# Designing a minibinder against a Burkholderia globin

How does a small protein cover a surface where hydrophobic side chains lie among charges of both signs? That is the problem posed by this mostly helical site on a Burkholderia globin: burying nonpolar groups is generally favorable, but taking water away from a charge has a cost.

Target sequence: MTNYEEIFLESYRRLTGDDNGELFFDRFYDIFLNTSTDIRAKFAHTEMTRQKQMMRKSFFHLLNLYRTKVTSDYLERIAVEHGPARLAIPEYMFNAWRSAILATVRELDARHFDVTVEIAWAMTIAPGLEFMRQMSTHGTRENASAEPSPAGPVAGKQP

Starting binder, 65 residues: MKEFKLTQPQTLLFREIYERYKDQGLTAKELAKMFLAYIAKLDVDPSLIEVVEENGRIIIKVYEN

Structure prediction before any mutation:
């Protein structure tokens, strides 16, 4: 049986090992923010250097969910931050996020990129992303008392 | 026989990958085998797999024997 975890880890190391992921997440955000004007607007007031550093940490923990199958306090904390009470991230943005990750891998790992690498990445990120998506759409509390305010949460903003 | 109905995001991903690689010889059955490894942790021979689309969703059918 194909070892998708090993294929993923080799690709991940190729893409992030030399510069601690700097190029990878620079390119990812370029692709992601150009997906739509709505996505770009969500980040209009975001300090992008800090956002990229935060994503690097969050991405590592998302990957560890697949490998360890731990739905830990960390994952719950991230889900609360992306839920209706904080960031209120709509479902289509999670889909755009996944597509931008895969497009980044396709571009930067082009010499090795094929269907197995693509699926390895998609499979590795999917459990955490699906958990985050479900928490965002179902609401974790009676937060439906009001829609997220337009002046409310700003993605990447430090408390 | 068992059926595995892909979610809408999984269906979109399946179509995207299939269109990208079909001209390089990837079959829908081979791709479904890869999806089953993820979704159900199954290692199924493609000859036992049928891929159908119903109501905008992909269904992966797995046969015995």
């Amino acid at each position: 049986m194909t070892n998708y975890e090993e294929i993923f880890l080799e690709s991940y190391r190729r893409l992030t090992g030399d510069d601690n992921g700097e190029l990878f997440f620079d390119r990812f955000y370029d692709i992601f923010l150009n997906t739509s004007t709505d996505i770009r607007a969500k980040f209009a007031h975001t300090e992008m250097t800090r956002q990229k550093q935060m994503m690097r940490k969050s991405f590592f923990h998302l990957l560890n969910l697949y490998r360890t199958k731990v739905t830990s306090d960390y994952l719950e904390r991230i889900a609360v931050e992306h839920g209706p009470a904080r960031l209120a991230i709509p479902e289509y943005m999670f889909n755009a996020w996944r597509s931008a990750i895969l497009a980044t891998v396709r571009e930067l790992d082009a010499r090795h990129f094929d269907v197995t690498v693509e699926i390895a990445w998609a499979m590795t990120i999917a459990p955490g992303l699906e958990f985050m998506r479900q928490m965002s759409t179902h609401g974790t509390r009676e937060n439906a008392s009001a829609e997220p305010s337009p002046a409310g949460p700003v993605a990447g903003k430090q408390p | 026989m068992k059926e595995f109905k892909l979610t809408q995001p999984q269906t979109l991903l399946f179509r995207e990958i299939y269109e990208r690689y079909k001209d390089q010889g990837l079959t829908a059955k081979e791709l479904a085998k890869m999806f089953l490894a993820y979704i159900a942790k199954l290692d199924v021979d493609p000859s036992l797999i049928e891929v159908v689309e119903e109501n905008g969703r992909i269904i992966i059918k797995v046969y015995e024997n």

The structures and binding effects described here are model predictions, and experiments might show something different.

The starting binder rests L13, I17, R20 and Y21 of helix 1 and M34 and Y38 of helix 2 against the globin. Each variant is made from and compared with the reference, the best design so far, which is initially the starting binder. Residues belong to the binder unless marked as the target's.

1. L31→M + F35→S + D43→N changes two helix 2 residues and a loop residue, which graze target I119, M123 and M1, respectively. The calculation strongly disfavors the variant and finds no reliable bound arrangement. Such light contacts explain little, though losing the phenylalanine ring might unsettle the binder's own packing.

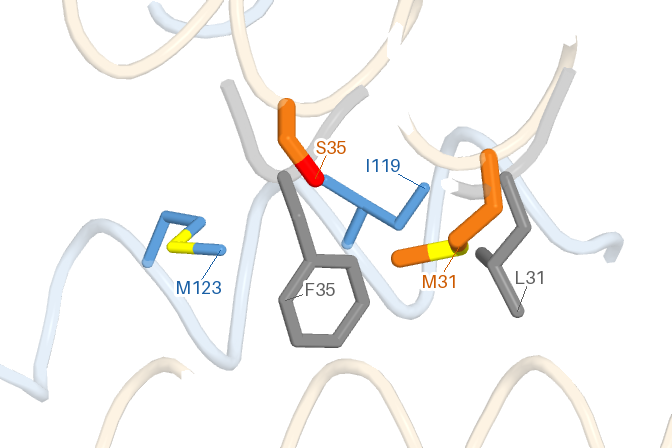
L31→M and F35→S near target I119 and M123, with old side chains gray, new ones orange and target residues blue. Only one of the repeated predictions is pictured each time, with dashes for its possible hydrogen bonds; only those that persist from model to model count as bonds in the text.

2. Y21→F + Y38→L + D43→I replaces both interface tyrosines and the loop aspartate. Y21 lies against target D114 and V115, hydrogen bonding to their backbone and to target E118, while Y38 leans on target M123. This variant comes out far behind in the prediction, with its placement uncertain. The missing Y21 hydroxyl is one plausible cause.

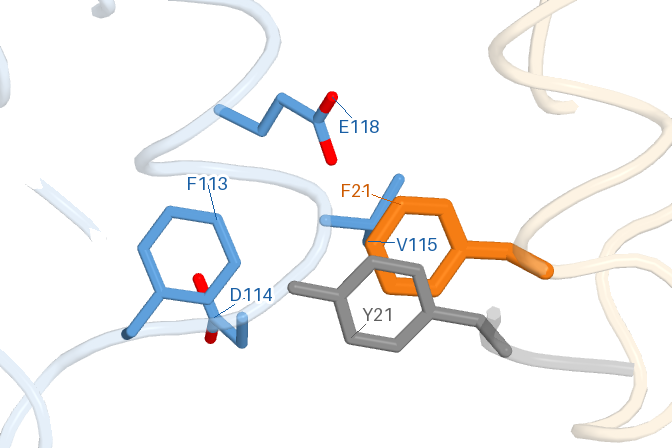
Y21→F beside target D114, V115 and E118.

3. R20→L + L31→N + K41→G alters an arginine that forms a salt bridge with target E118, close to the like charge of target R106. L31 brushes target I119, and loop residue K41 has no steady partner. Binding is predicted to weaken sharply, and no dependable pose emerges. Leucine cannot keep the salt bridge, although the other mutations may also disturb the fold.

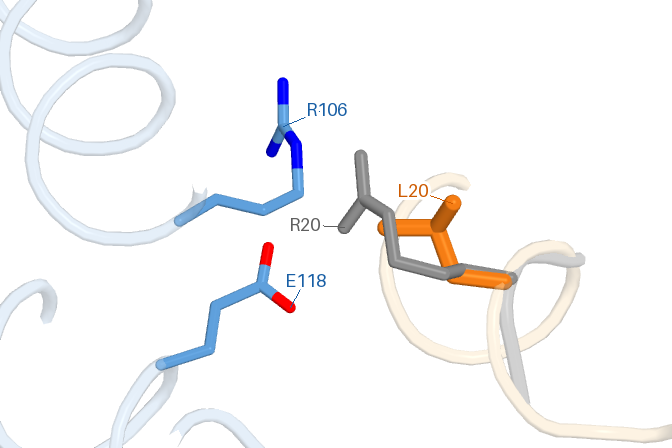
R20→L, overlaid on the reference pose, near target R106 and E118.

4. Y21→F + M34→L pairs the same tyrosine mutation with a change to the methionine that rests on target V115 and I119. The variant is disfavored by the calculation and cannot be placed confidently. Phenylalanine keeps the ring but not the hydrogen bonds, which again suggests a role for the hydroxyl, though the branched leucine could also be responsible.

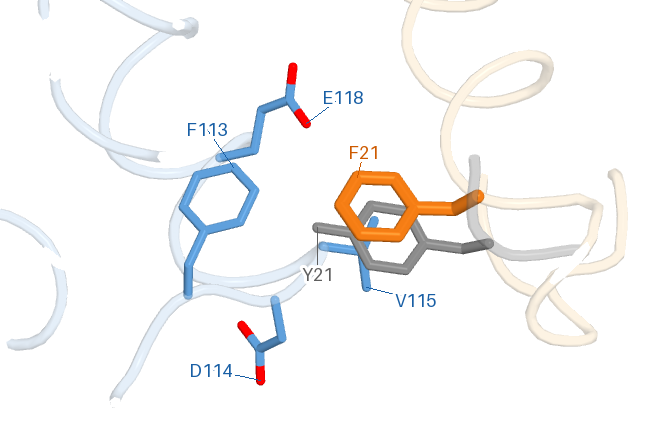
Y21→F with target F113, D114, V115 and E118.

5. P9→E + Y38→D introduces two acids. P9, early in helix 1, only skims target N95 and R98, and Y38 contacts target M123. The pair is predicted to boost binding greatly, and this variant becomes the reference. E9 forms salt bridges with target R98 and R133 and lies along target A126, L129 and E130, with a backbone hydrogen bond to the last. D38 touches target Y4 and M123 and hydrogen bonds to target Y66. Elsewhere, F35 gains target I119, A37 gains target M1, and Y21 loses target D114. The salt bridges plausibly outweigh repulsion from target E130, but neither mutation is tested alone.

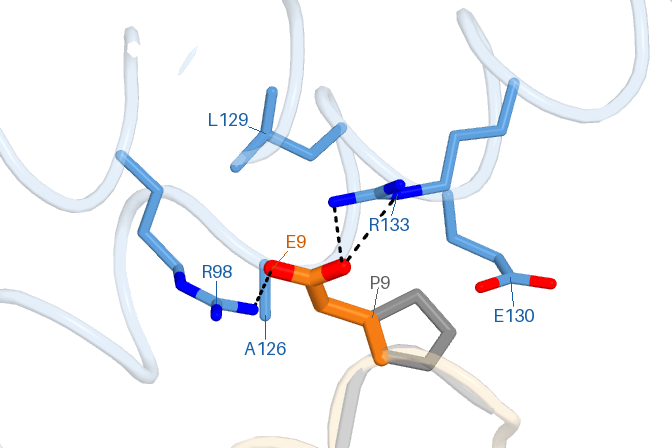
P9→E among target R98, E130 and R133, with the old binder overlaid on the new pose.

6. L13→I + D38→V + I59→V changes the leucine lying on target A122 and M123, the newly placed aspartate, and a strand residue with no steady target contact. The variant comes out far ahead in the prediction and takes over as the reference. I13 keeps the leucine's partners and adds target R98. V38 holds target Y4 and M123 but gives up target Y66, while F35 loses target I119. A compact hydrophobic residue may suit this largely nonpolar patch better than a charge, although the credit cannot be divided.

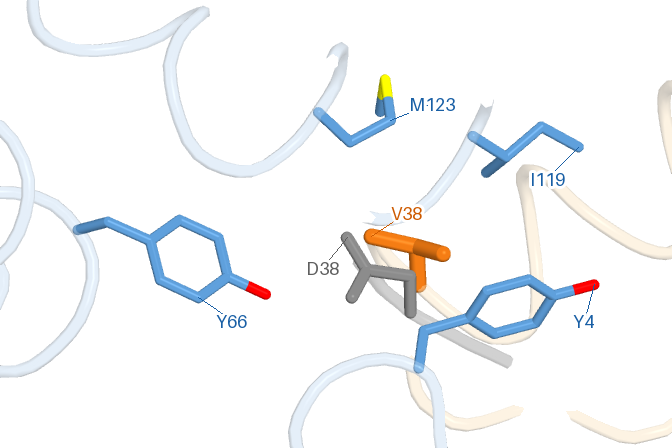
D38→V beside target Y4, Y66, I119 and M123.

7. Q10→V + Y21→L + K41→F involves Q10 of helix 1, which rests on target M123, and Y21, which still contacts target V115 and hydrogen bonds to target E118. K41 now grazes target M1. The mutations are predicted to diminish binding severely, leaving no trustworthy pose. The result fits a need for tyrosine at 21, without isolating it.

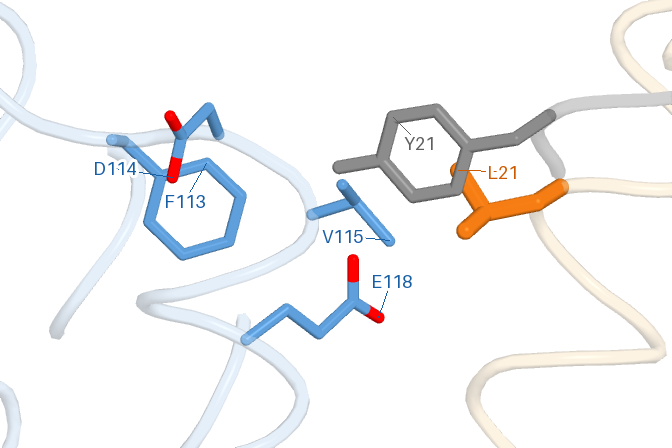
Y21→L, overlaid on the reference pose, near target V115 and E118.

8. E9→D + I13→E + R20→Y changes two salt-bridging residues and the isoleucine set against target R98, A122 and M123. The calculation heavily disfavors the combination, and its binding geometry is unresolved. Likely liabilities include the shorter reach of aspartate, a charge facing nonpolar surface, and the lost ion pair with target E118.

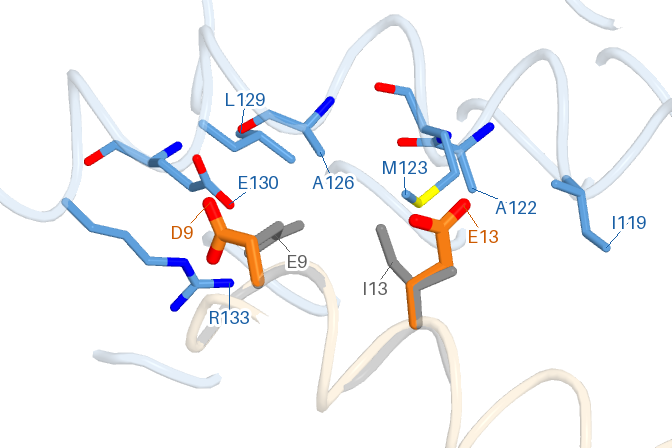
E9→D and I13→E, overlaid on the reference pose, near target A122, M123, E130 and R133.

9. I13→V + N55→D + I58→V trims that same isoleucine and alters a loop and a strand residue, neither in steady contact with the target. Predicted binding is about the same, so the reference stays. V13 keeps only target A122, suggesting that this position's contacts with target R98 and M123 are dispensable.

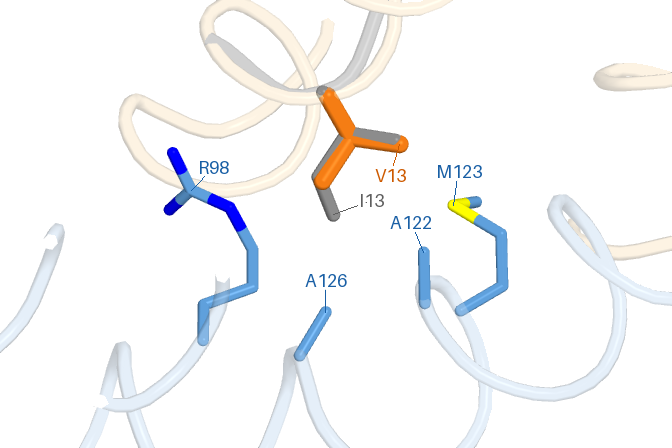
I13→V beside target R98, A122 and M123.

10. E9→W + E16→R + D43→L removes three acids. E9 pairs with target R98 and R133, E16 on helix 1 also pairs with target R98, and D43 now rests on target M1. In the prediction this variant falls far behind, without a credible pose. Target R98 would lose both acidic partners and face another arginine, a plausible source of repulsion.

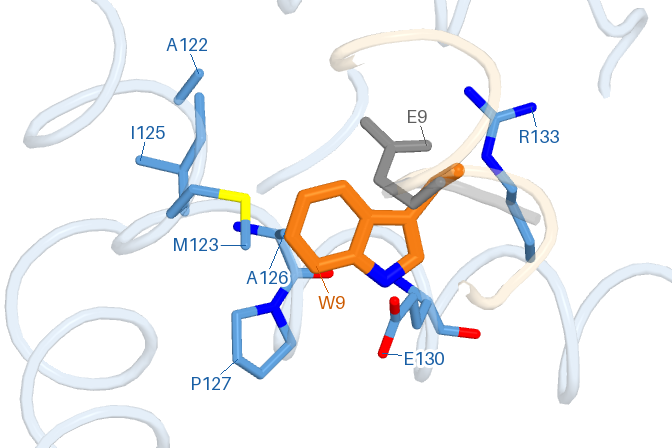
E9→W, overlaid on the reference pose, near target A126, E130 and R133.

11. T7→I + M34→I + K41→Y affects a loop threonine hydrogen bonded to target E130, the methionine on target V115 and I119, and the lysine near target M1. Binding is predicted to weaken greatly. I7 still touches target E130 but loses the hydrogen bond, I34 trades target V115 for target Y4, and Y41 remains peripheral. Either lost interaction could contribute.

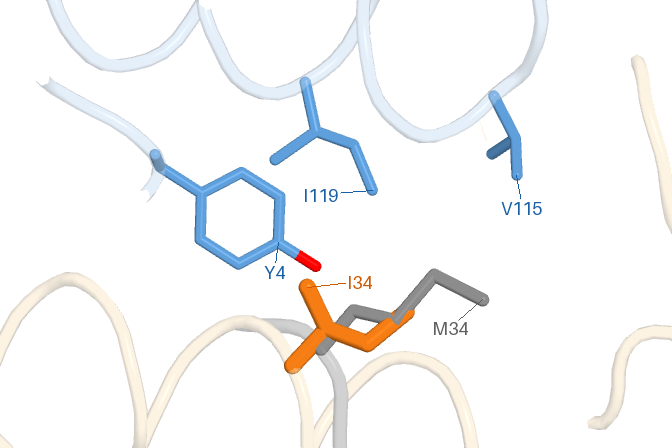
M34→I among target Y4, V115 and I119.

12. Q8→Y + E9→W + E16→Q changes a helix 1 glutamine that skims target E91, along with both acids paired with target R98. The prediction comes out roughly level, and the reference is kept. Y8 hydrogen bonds to target E91 and touches target R133. W9 spreads over target F94, N95, R98, L129 and E130, hydrogen bonding to the backbone of target L129, while Q16 hydrogen bonds to target R98. These contacts seem to offset the lost salt bridges, so tryptophan alone is unlikely to explain variant 10.

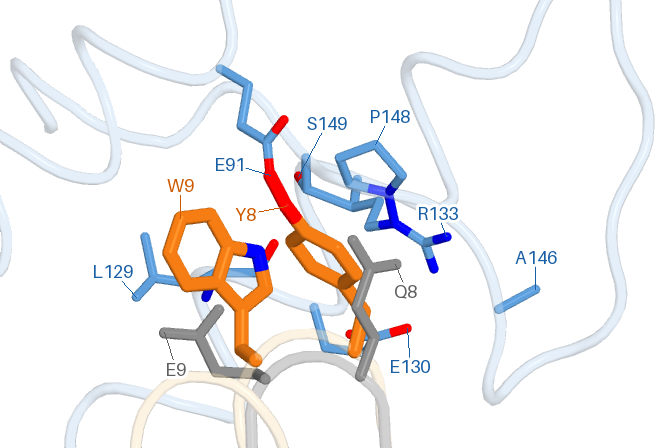
E9→W and Q8→Y near target E91, L129, E130 and R133.

13. E9→I + Q10→L puts aliphatic side chains in place of the glutamate bridging target R98 and R133 and the glutamine on target M123. This pair is strongly disfavored by the calculation, which settles on no clear pose. Isoleucine perhaps fails to make up for the salt bridges because it lacks tryptophan's broad ring and hydrogen bond donor.

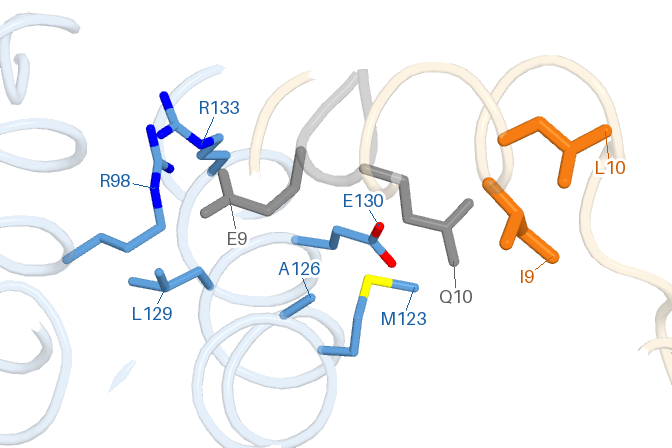
E9→I and Q10→L, overlaid on the reference pose, near target R98, M123 and R133.

14. L12→I + I39→V + L42→E alters the rim of the interface. L12 on helix 1 brushes target N95, R98 and R133, I39 on helix 2 grazes target M123, and loop residue L42 skims target M1. Predicted binding hardly moves, and the reference stands. The replacements make equally faint contacts, which probably explains the tolerance.

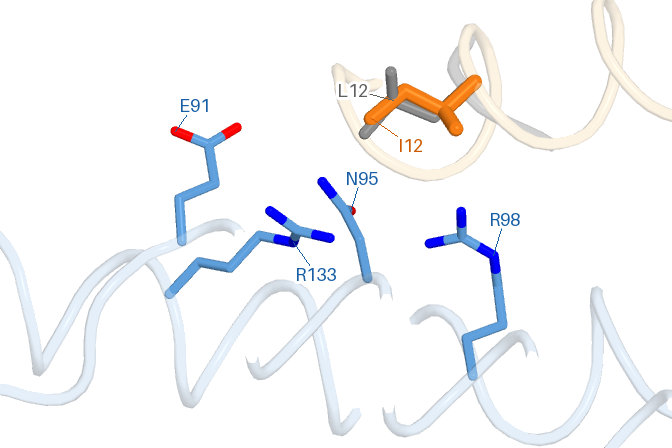
L12→I near target E91, N95, R98 and R133.

15. Q8→V + E9→L + I17→W changes the glutamine near target E91, the bridging glutamate, and an isoleucine lying against target E118 and I119. The variant is predicted to diminish binding steeply, and its position is uncertain. Leucine cannot pair with the target's arginines, and tryptophan may be too bulky at 17.

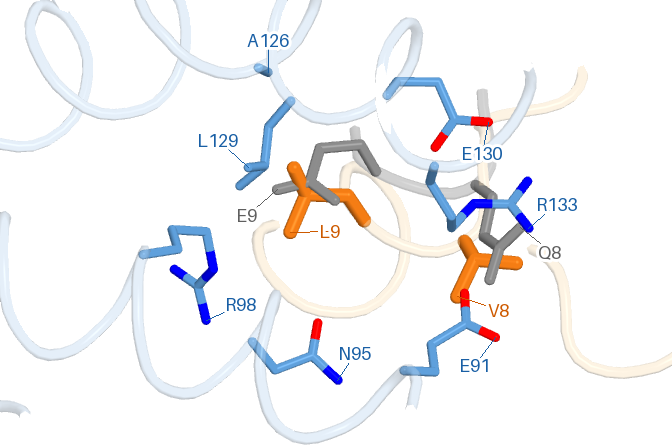
E9→L and Q8→V near target E91, R98 and R133.

16. L12→I + A37→Q combines the lightly engaged rim position with a helix 2 alanine that sits against target M1 and Y4. The calculation sees little difference, so neither mutation is carried forward. I12 stays peripheral. Q37 keeps target Y4 and exchanges contact with target M1 for a hydrogen bond to the backbone of target T2, while F35 regains target I119. Gains and losses appear to balance.

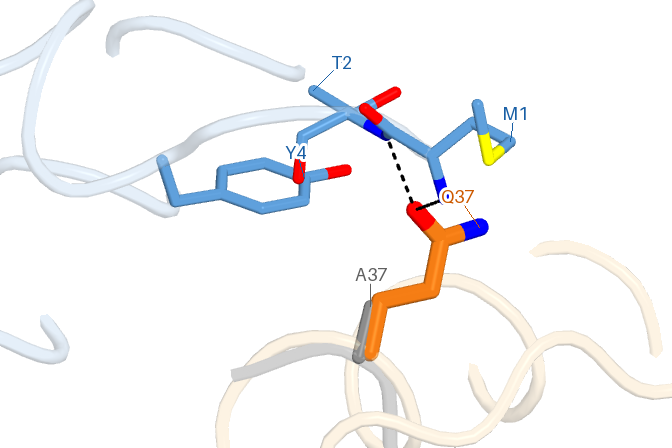
A37→Q beside target M1, T2 and Y4.

The best design overall is variant 6, which comes out far ahead of the start in the prediction and has a confidently modelled interface. Relative to the start, it carries P9→E + L13→I + Y38→V + I59→V.

Final binder: MKEFKLTQEQTLIFREIYERYKDQGLTAKELAKMFLAVIAKLDVDPSLIEVVEENGRIVIKVYEN

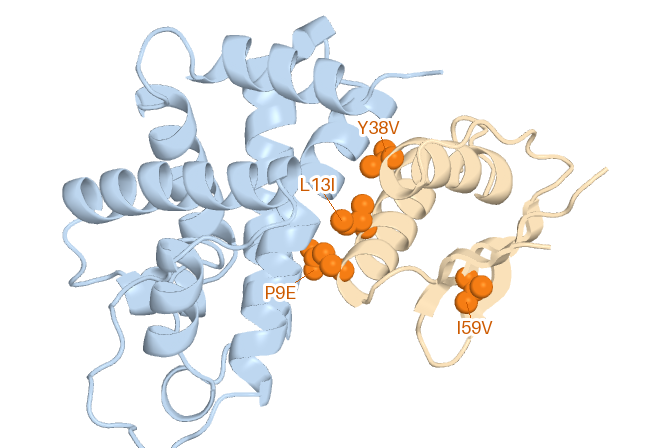
The final complex, with the target pale blue, the binder pale orange and side chains that differ from the start as orange spheres.

Against this globin, the predictions favor a hydrophobic center bordered by matched polar groups. The center uses isoleucine or valine at 13 against target A122, I17 and M34 against target I119, and F35, V38 and the polar Q10 against target M123. On one side, E9 pairs with target R98 and R133, E16 with target R98, and T7 hydrogen bonds to target E130. Y8, W9 and Q16 together offer a comparable alternative there. On the other side, R20 and the Y21 hydroxyl engage target E118. Positions 12, 37, 39 and 42 tolerate the changes tried.

What to avoid is less certain, because the mutations come in groups. The predictions disfavor combinations that put an aliphatic residue at 9, a charge at 13, arginine at 16, a large ring at 17 or a branched side chain at 34, as well as those that remove the ring at 35 or the polar contacts at 7, 20 and 21.